The target was a peroxiredoxin from Thermoproteaceae, possibly a single domain of it: MGERVGIVLASDDPERLYVAATYVATELAMGKEVVIFAAGRSVLALAGRGGAGGPYYEKMRELKVDWHSLLKASKPLGLKIVACETALRIYEVSPDELDKELVDAVSSMYTFLEEVGNGRVVAF

The starting binder was a nanobody: QVQLQESGGGLVQPGGSLRLSCAASGFGFRILAHSWVRQAPGEGREWVSSIIVGHGITYYDDSVKGRFTIARDNVKNTLYLLMDSLKSDDTAVYYCTTLYEDIELGGIKLVWGQGTQVTVSS

The site was a largely hydrophobic surface of helices and loops. With each chain numbered sequentially rather than by an antibody scheme, the binder's CDR3 met target Tyr18, Thr22, Leu70 and Ala73. CDR1, CDR2 and framework Trp47 covered target Ala29 to Gly31, Pro76 and Leu77. All structures and binding verdicts here came from computation, not experiment.

The first design, G107K, replaced a CDR3 glycine that grazed target Tyr18. It was far inferior by the score to the starting incumbent. No reliable pose emerged; a long, charged side chain may have been hard to accommodate here.

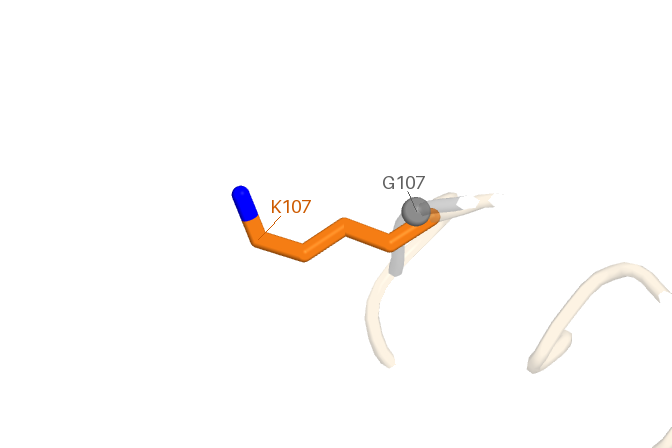
G107K, with the old binder laid onto the new pose and no target residue near enough to draw; close-ups show old side chains gray, new ones orange and target residues blue. These views use one predicted model apiece and draw its polar contacts as dashes; a bond that most other predictions lack is treated as absent in the text.

I108P changed the CDR3 isoleucine that lay against target Thr22 and Leu70 and hydrogen-bonded through its backbone to Tyr18. The design scored as inferior. Its placement was uncertain, possibly because proline restricts the backbone and lacks an amide hydrogen.

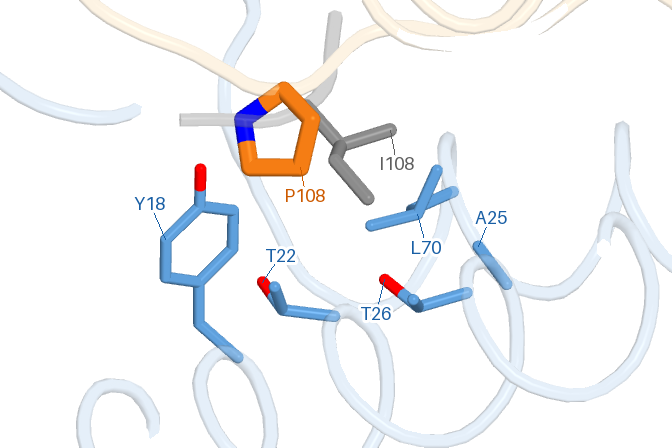
I108P beside target Tyr18, Thr22, Ala25, Thr26 and Leu70.

I108F offered the same target residues an aromatic ring. This proved far inferior by the score. There was no dependable pose, and the ring was perhaps too bulky for the space between the helices.

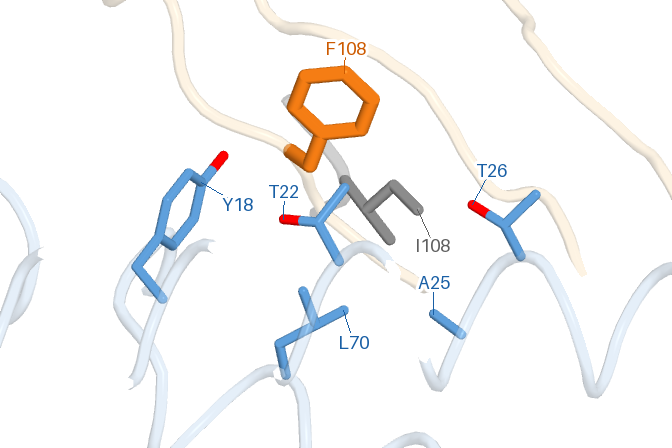
I108F beside target Tyr18, Thr22, Ala25, Thr26 and Leu70.

In CDR2, S50Q lengthened a serine that brushed target Pro76 and Leu77. The score placed it far below the incumbent. The binding mode was unresolved, suggesting little room for glutamine against that loop.

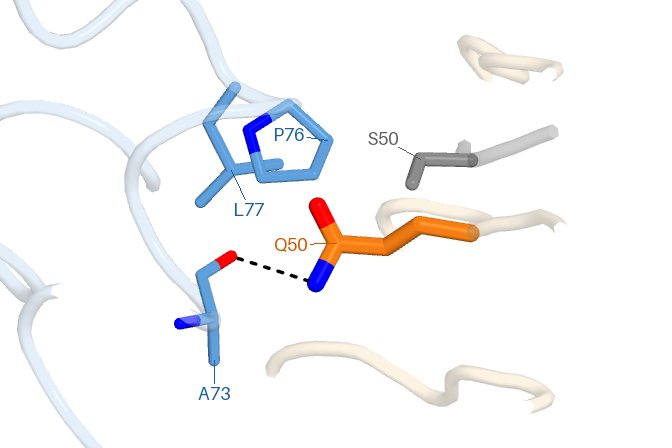
S50Q with target Ala73, Pro76 and Leu77.

S50V put a compact hydrophobic group at the same light contact with target Pro76 and Leu77. It too was far inferior by the score. Again no pose was convincing, so even a modest branch may have crowded the loop.

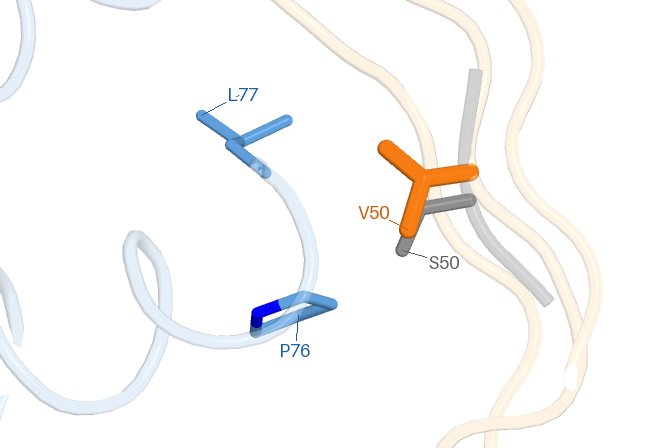
S50V with target Pro76 and Leu77.

H55W+Y59R+L99E+I108V altered CDR2 and CDR3 together. Binder His55 had touched target Met30 and Gly31, hydrogen-bonding to the Met30 backbone, while binder Tyr59 rested on target Pro76 and Leu77. Binder Leu99 had skimmed target Ala25, Leu70, Ser74 and Leu77, and binder Ile108 held its contacts described above. The combination was far inferior by the score and could not be placed reliably. Charges beside hydrophobic surface were a plausible cause, but this design isolated no single mutation.

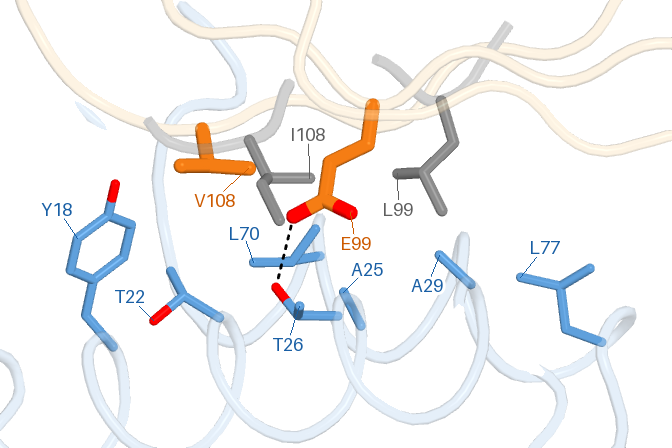
L99E+I108V among target Tyr18, Thr22, Ala25, Ala29, Leu70 and Leu77.

I52V shortened a CDR2 side chain that sat against target Ala29 and Leu77. The result was inferior by the score. The binder took a different pose, with its valine on target Met30, so isoleucine's extra carbon probably helped hold the original arrangement.

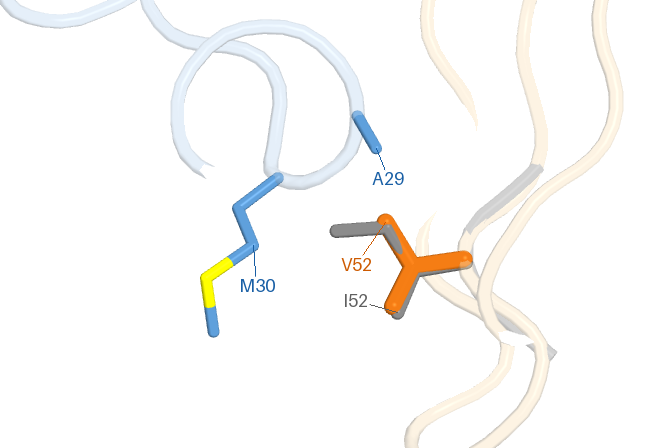
I52V near target Ala29 and Met30, with the old binder laid onto the new pose.

G107V added a small branched side chain where the binder's glycine had grazed target Tyr18. Superior by the score, it became the incumbent. Valine itself still made only glancing contact, but binder Tyr59 and Lys109 gained hydrogen bonds to the backbones of target Leu77 and Leu63, respectively. Replacing a flexible glycine may have steadied CDR3.

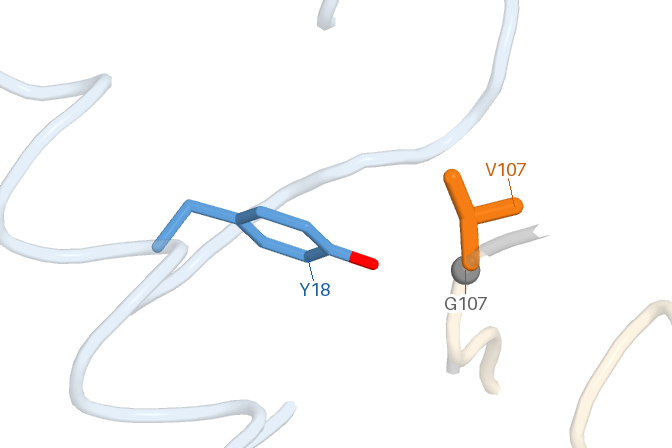
G107V next to target Tyr18.

On that background, I108V trimmed the isoleucine, which now touched target Ala25 as well as Thr22 and Leu70. The design was far inferior by the score. In a changed pose, valine kept the backbone bond to target Tyr18 and the Thr22 contact but lost Ala25 and Leu70. It was apparently too short to span the helices.

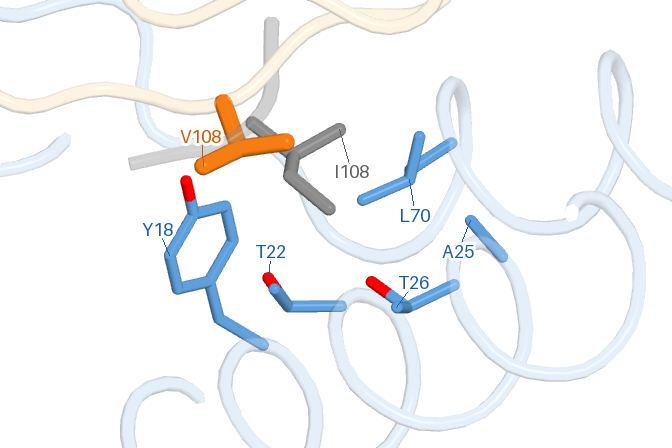
I108V beside target Tyr18, Thr22, Ala25, Thr26 and Leu70.

I108P was then made alongside binder Val107, replacing the same isoleucine with its backbone bond to target Tyr18. By the score it was inferior. Proline retained the packing against target Thr22, Ala25 and Leu70, and binder Val107 settled against target Tyr18, but the hydrogen bond disappeared. Packing alone seemingly could not make up for it.

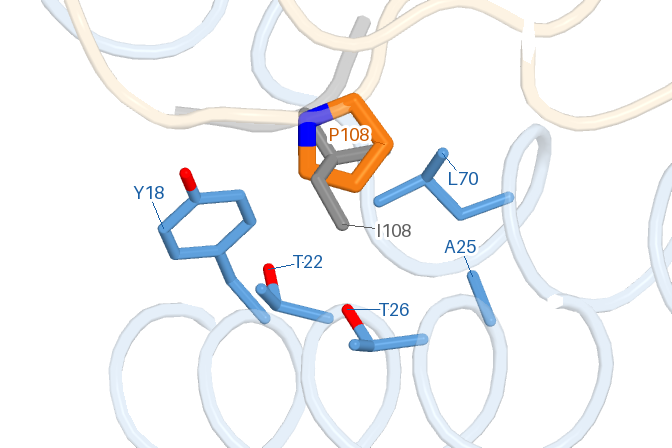
I108P among target Tyr18, Thr22, Ala25, Thr26 and Leu70.

I108Q brought a polar amide to where isoleucine met target Thr22, Ala25 and Leu70. It scored as far inferior. No trustworthy pose remained, perhaps because burying an amide in this mostly nonpolar spot was costly.

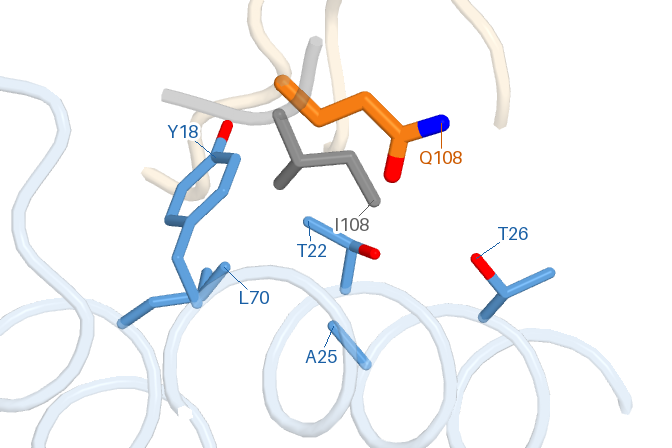
I108Q beside target Tyr18, Thr22, Ala25, Thr26 and Leu70.

L99I moved the branch point of the CDR3 leucine that skimmed target Ala25, Leu70, Ser74 and Leu77. This design was superior by the score and was carried forward. Binder Ile99 packed against target Leu70 and Ala73, although binder Ile108 lost its contact with target Ala25. With size and hydrophobicity essentially unchanged, a better fit to the helix was the likely reason.

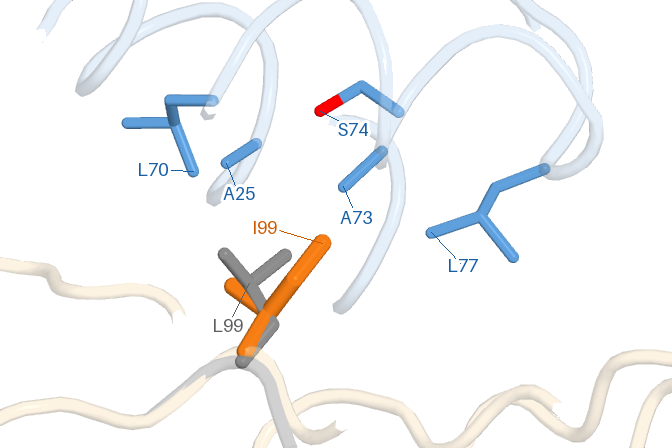
L99I among target Ala25, Leu70, Ala73, Ser74 and Leu77.

In CDR1, L32V shortened a leucine resting on target Ala29. It was inferior to the incumbent by the score. Valine still reached that alanine, so the contacts did not explain the loss.

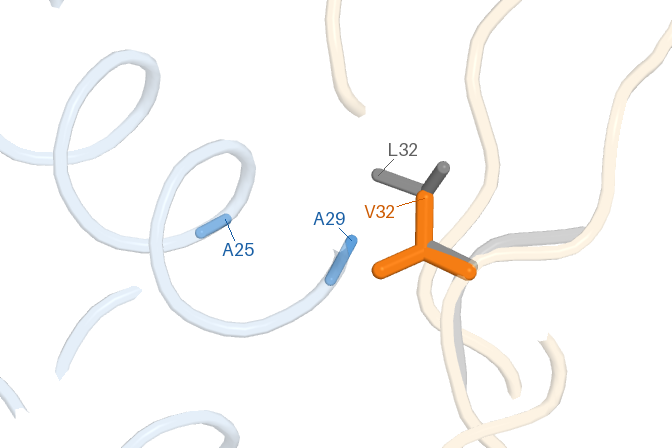
L32V with target Ala25 and Ala29.

V107A reduced the binder valine that lightly touched target Tyr18. The score rated it superior, making it the incumbent. Alanine grazed target Tyr18 and Val65, and binder Leu105 gained packing against target Leu63. Given the glycine, lysine and valine results, a methyl group may have restrained the loop with the least crowding.

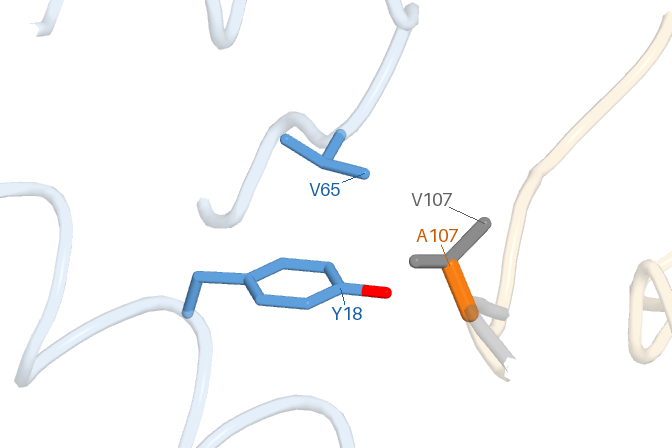
V107A with target Tyr18 and Val65.

S50R placed a long, cationic side chain where the CDR2 serine brushed target Pro76 and Leu77. The design was inferior by the score. Arginine lay against target Leu77 and hydrogen-bonded to the backbones of Leu28 and Leu77, but the pose shifted. Binder Ala33 moved from target Leu77 to Ala29, and binder Arg45 and Tyr59 picked up target Pro76 and Met1, respectively. Meanwhile, binder Trp47 lost target Pro76 and binder Ile52 lost target Ala29. The displaced packing probably outweighed the new bonds.

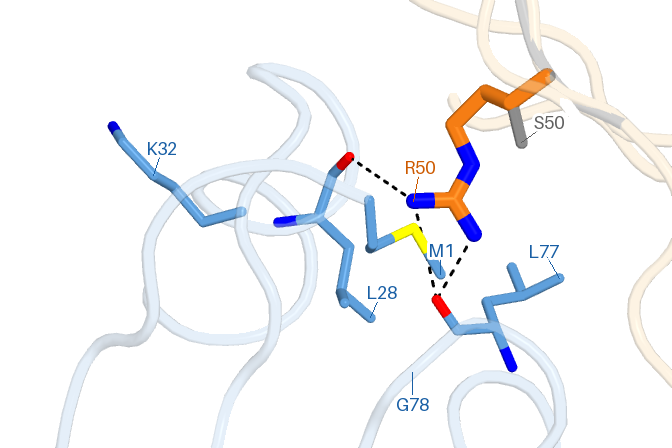
S50R with target Met1, Leu28, Lys32, Leu77 and Gly78, the old binder laid onto the new pose.

L105I reshaped the CDR3 leucine lying against target Leu63. The score was about level, and the incumbent stayed. Isoleucine only grazed that residue, and binder Lys109 lost packing with target Lys64, while binder Tyr59 gained a hydrogen bond to the target Leu77 backbone. These changes may have cancelled out.

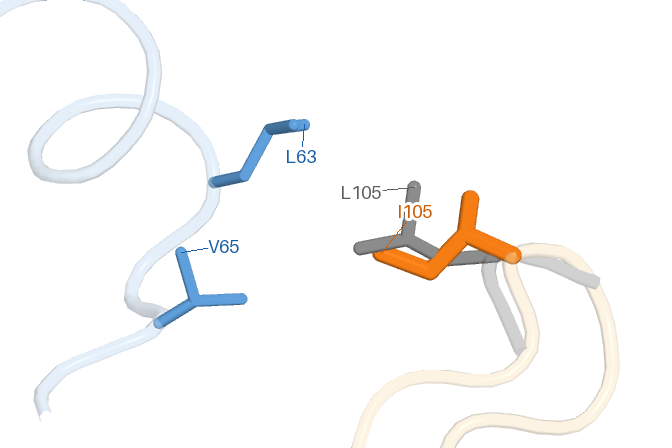
L105I near target Leu63 and Val65.

H34M+H55N+I57R+Y59F changed CDR1 and CDR2. Binder His34 had no steady target contact, and binder His55 touched target Met30 and Gly31, with its bond to the Met30 backbone. Binder Ile57 grazed target Gly31, and binder Tyr59 lay on target Leu77. The set was superior by the score and became the incumbent.

Binder Arg57 formed a salt bridge with Glu33 on a target strand, and binder Phe59 covered target Pro76 and Leu77. Binder Met34 made no steady contact, binder Asn55 merely brushed target Gly31, and binder Ala33 lost target Leu77. The charge pair and ring packing plausibly outweighed the losses, though none of these mutations was tested alone.

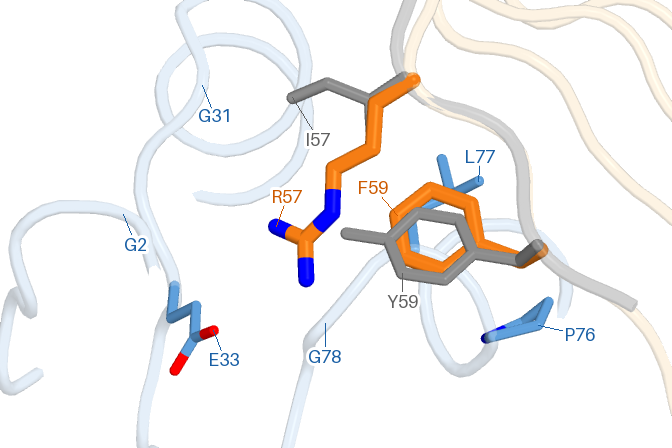
I57R+Y59F with target Gly2, Gly31, Glu33, Pro76, Leu77 and Gly78.

L105Y put an aromatic ring in place of a CDR3 leucine that by now only skimmed target Leu63. It was comparable by the score and was not kept. Tyrosine made no lasting target contact, suggesting that this position contributed little.

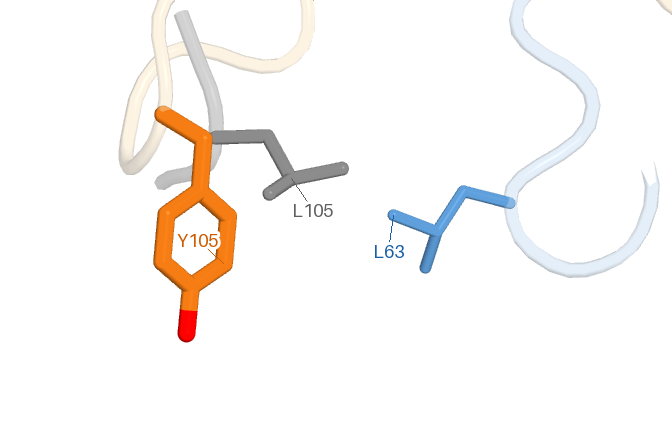
L105Y near target Leu63.

The best design overall, far superior to the start by the score and with a confidently predicted interface, carried H34M+H55N+I57R+Y59F+L99I+G107A: QVQLQESGGGLVQPGGSLRLSCAASGFGFRILAMSWVRQAPGEGREWVSSIIVGNGRTFYDDSVKGRFTIARDNVKNTLYLLMDSLKSDDTAVYYCTTIYEDIELGAIKLVWGQGTQVTVSS

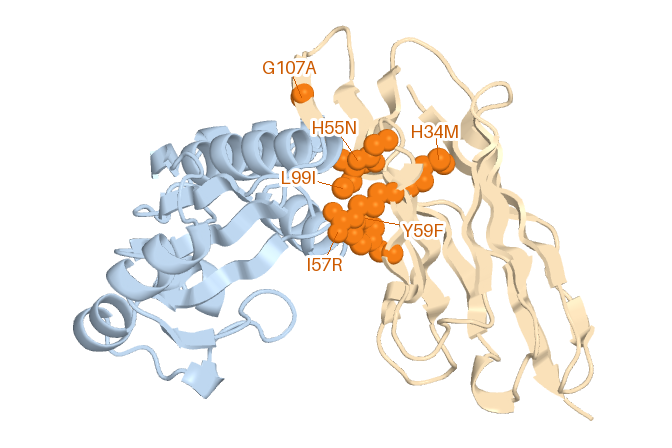
The whole final complex, with the target pale blue, the binder pale orange and side chains that differ from the start as orange spheres.

The predictions favored closely fitted aliphatic side chains against the target helices. Binder Ile108 outscored every replacement tried, packing against target Thr22 and Leu70 with a backbone bond to Tyr18. Binder Ile99 and Leu110 together covered target Ser69, Leu70 and Ala73, while binder Leu32 and Ile52 met target Ala29. Aromatic binder residues, Trp47 and Phe59, suited the target's Pro76 and Leu77 loop. Polar links ran from binder Arg57 to target Glu33 and from binder Lys109 to the target Leu63 backbone, though Arg57 and Phe59 were favored only as part of a set.

The predictions also preferred small residues at two binder positions, serine at 50 and alanine at 107, and tolerated the changes tried at 105. They disfavored shortening 32, 52 or 108 to valine, placing proline, phenylalanine or glutamine at 108, and putting lysine at 107. Enlarging 50 was disfavored too, even when it added hydrogen bonds.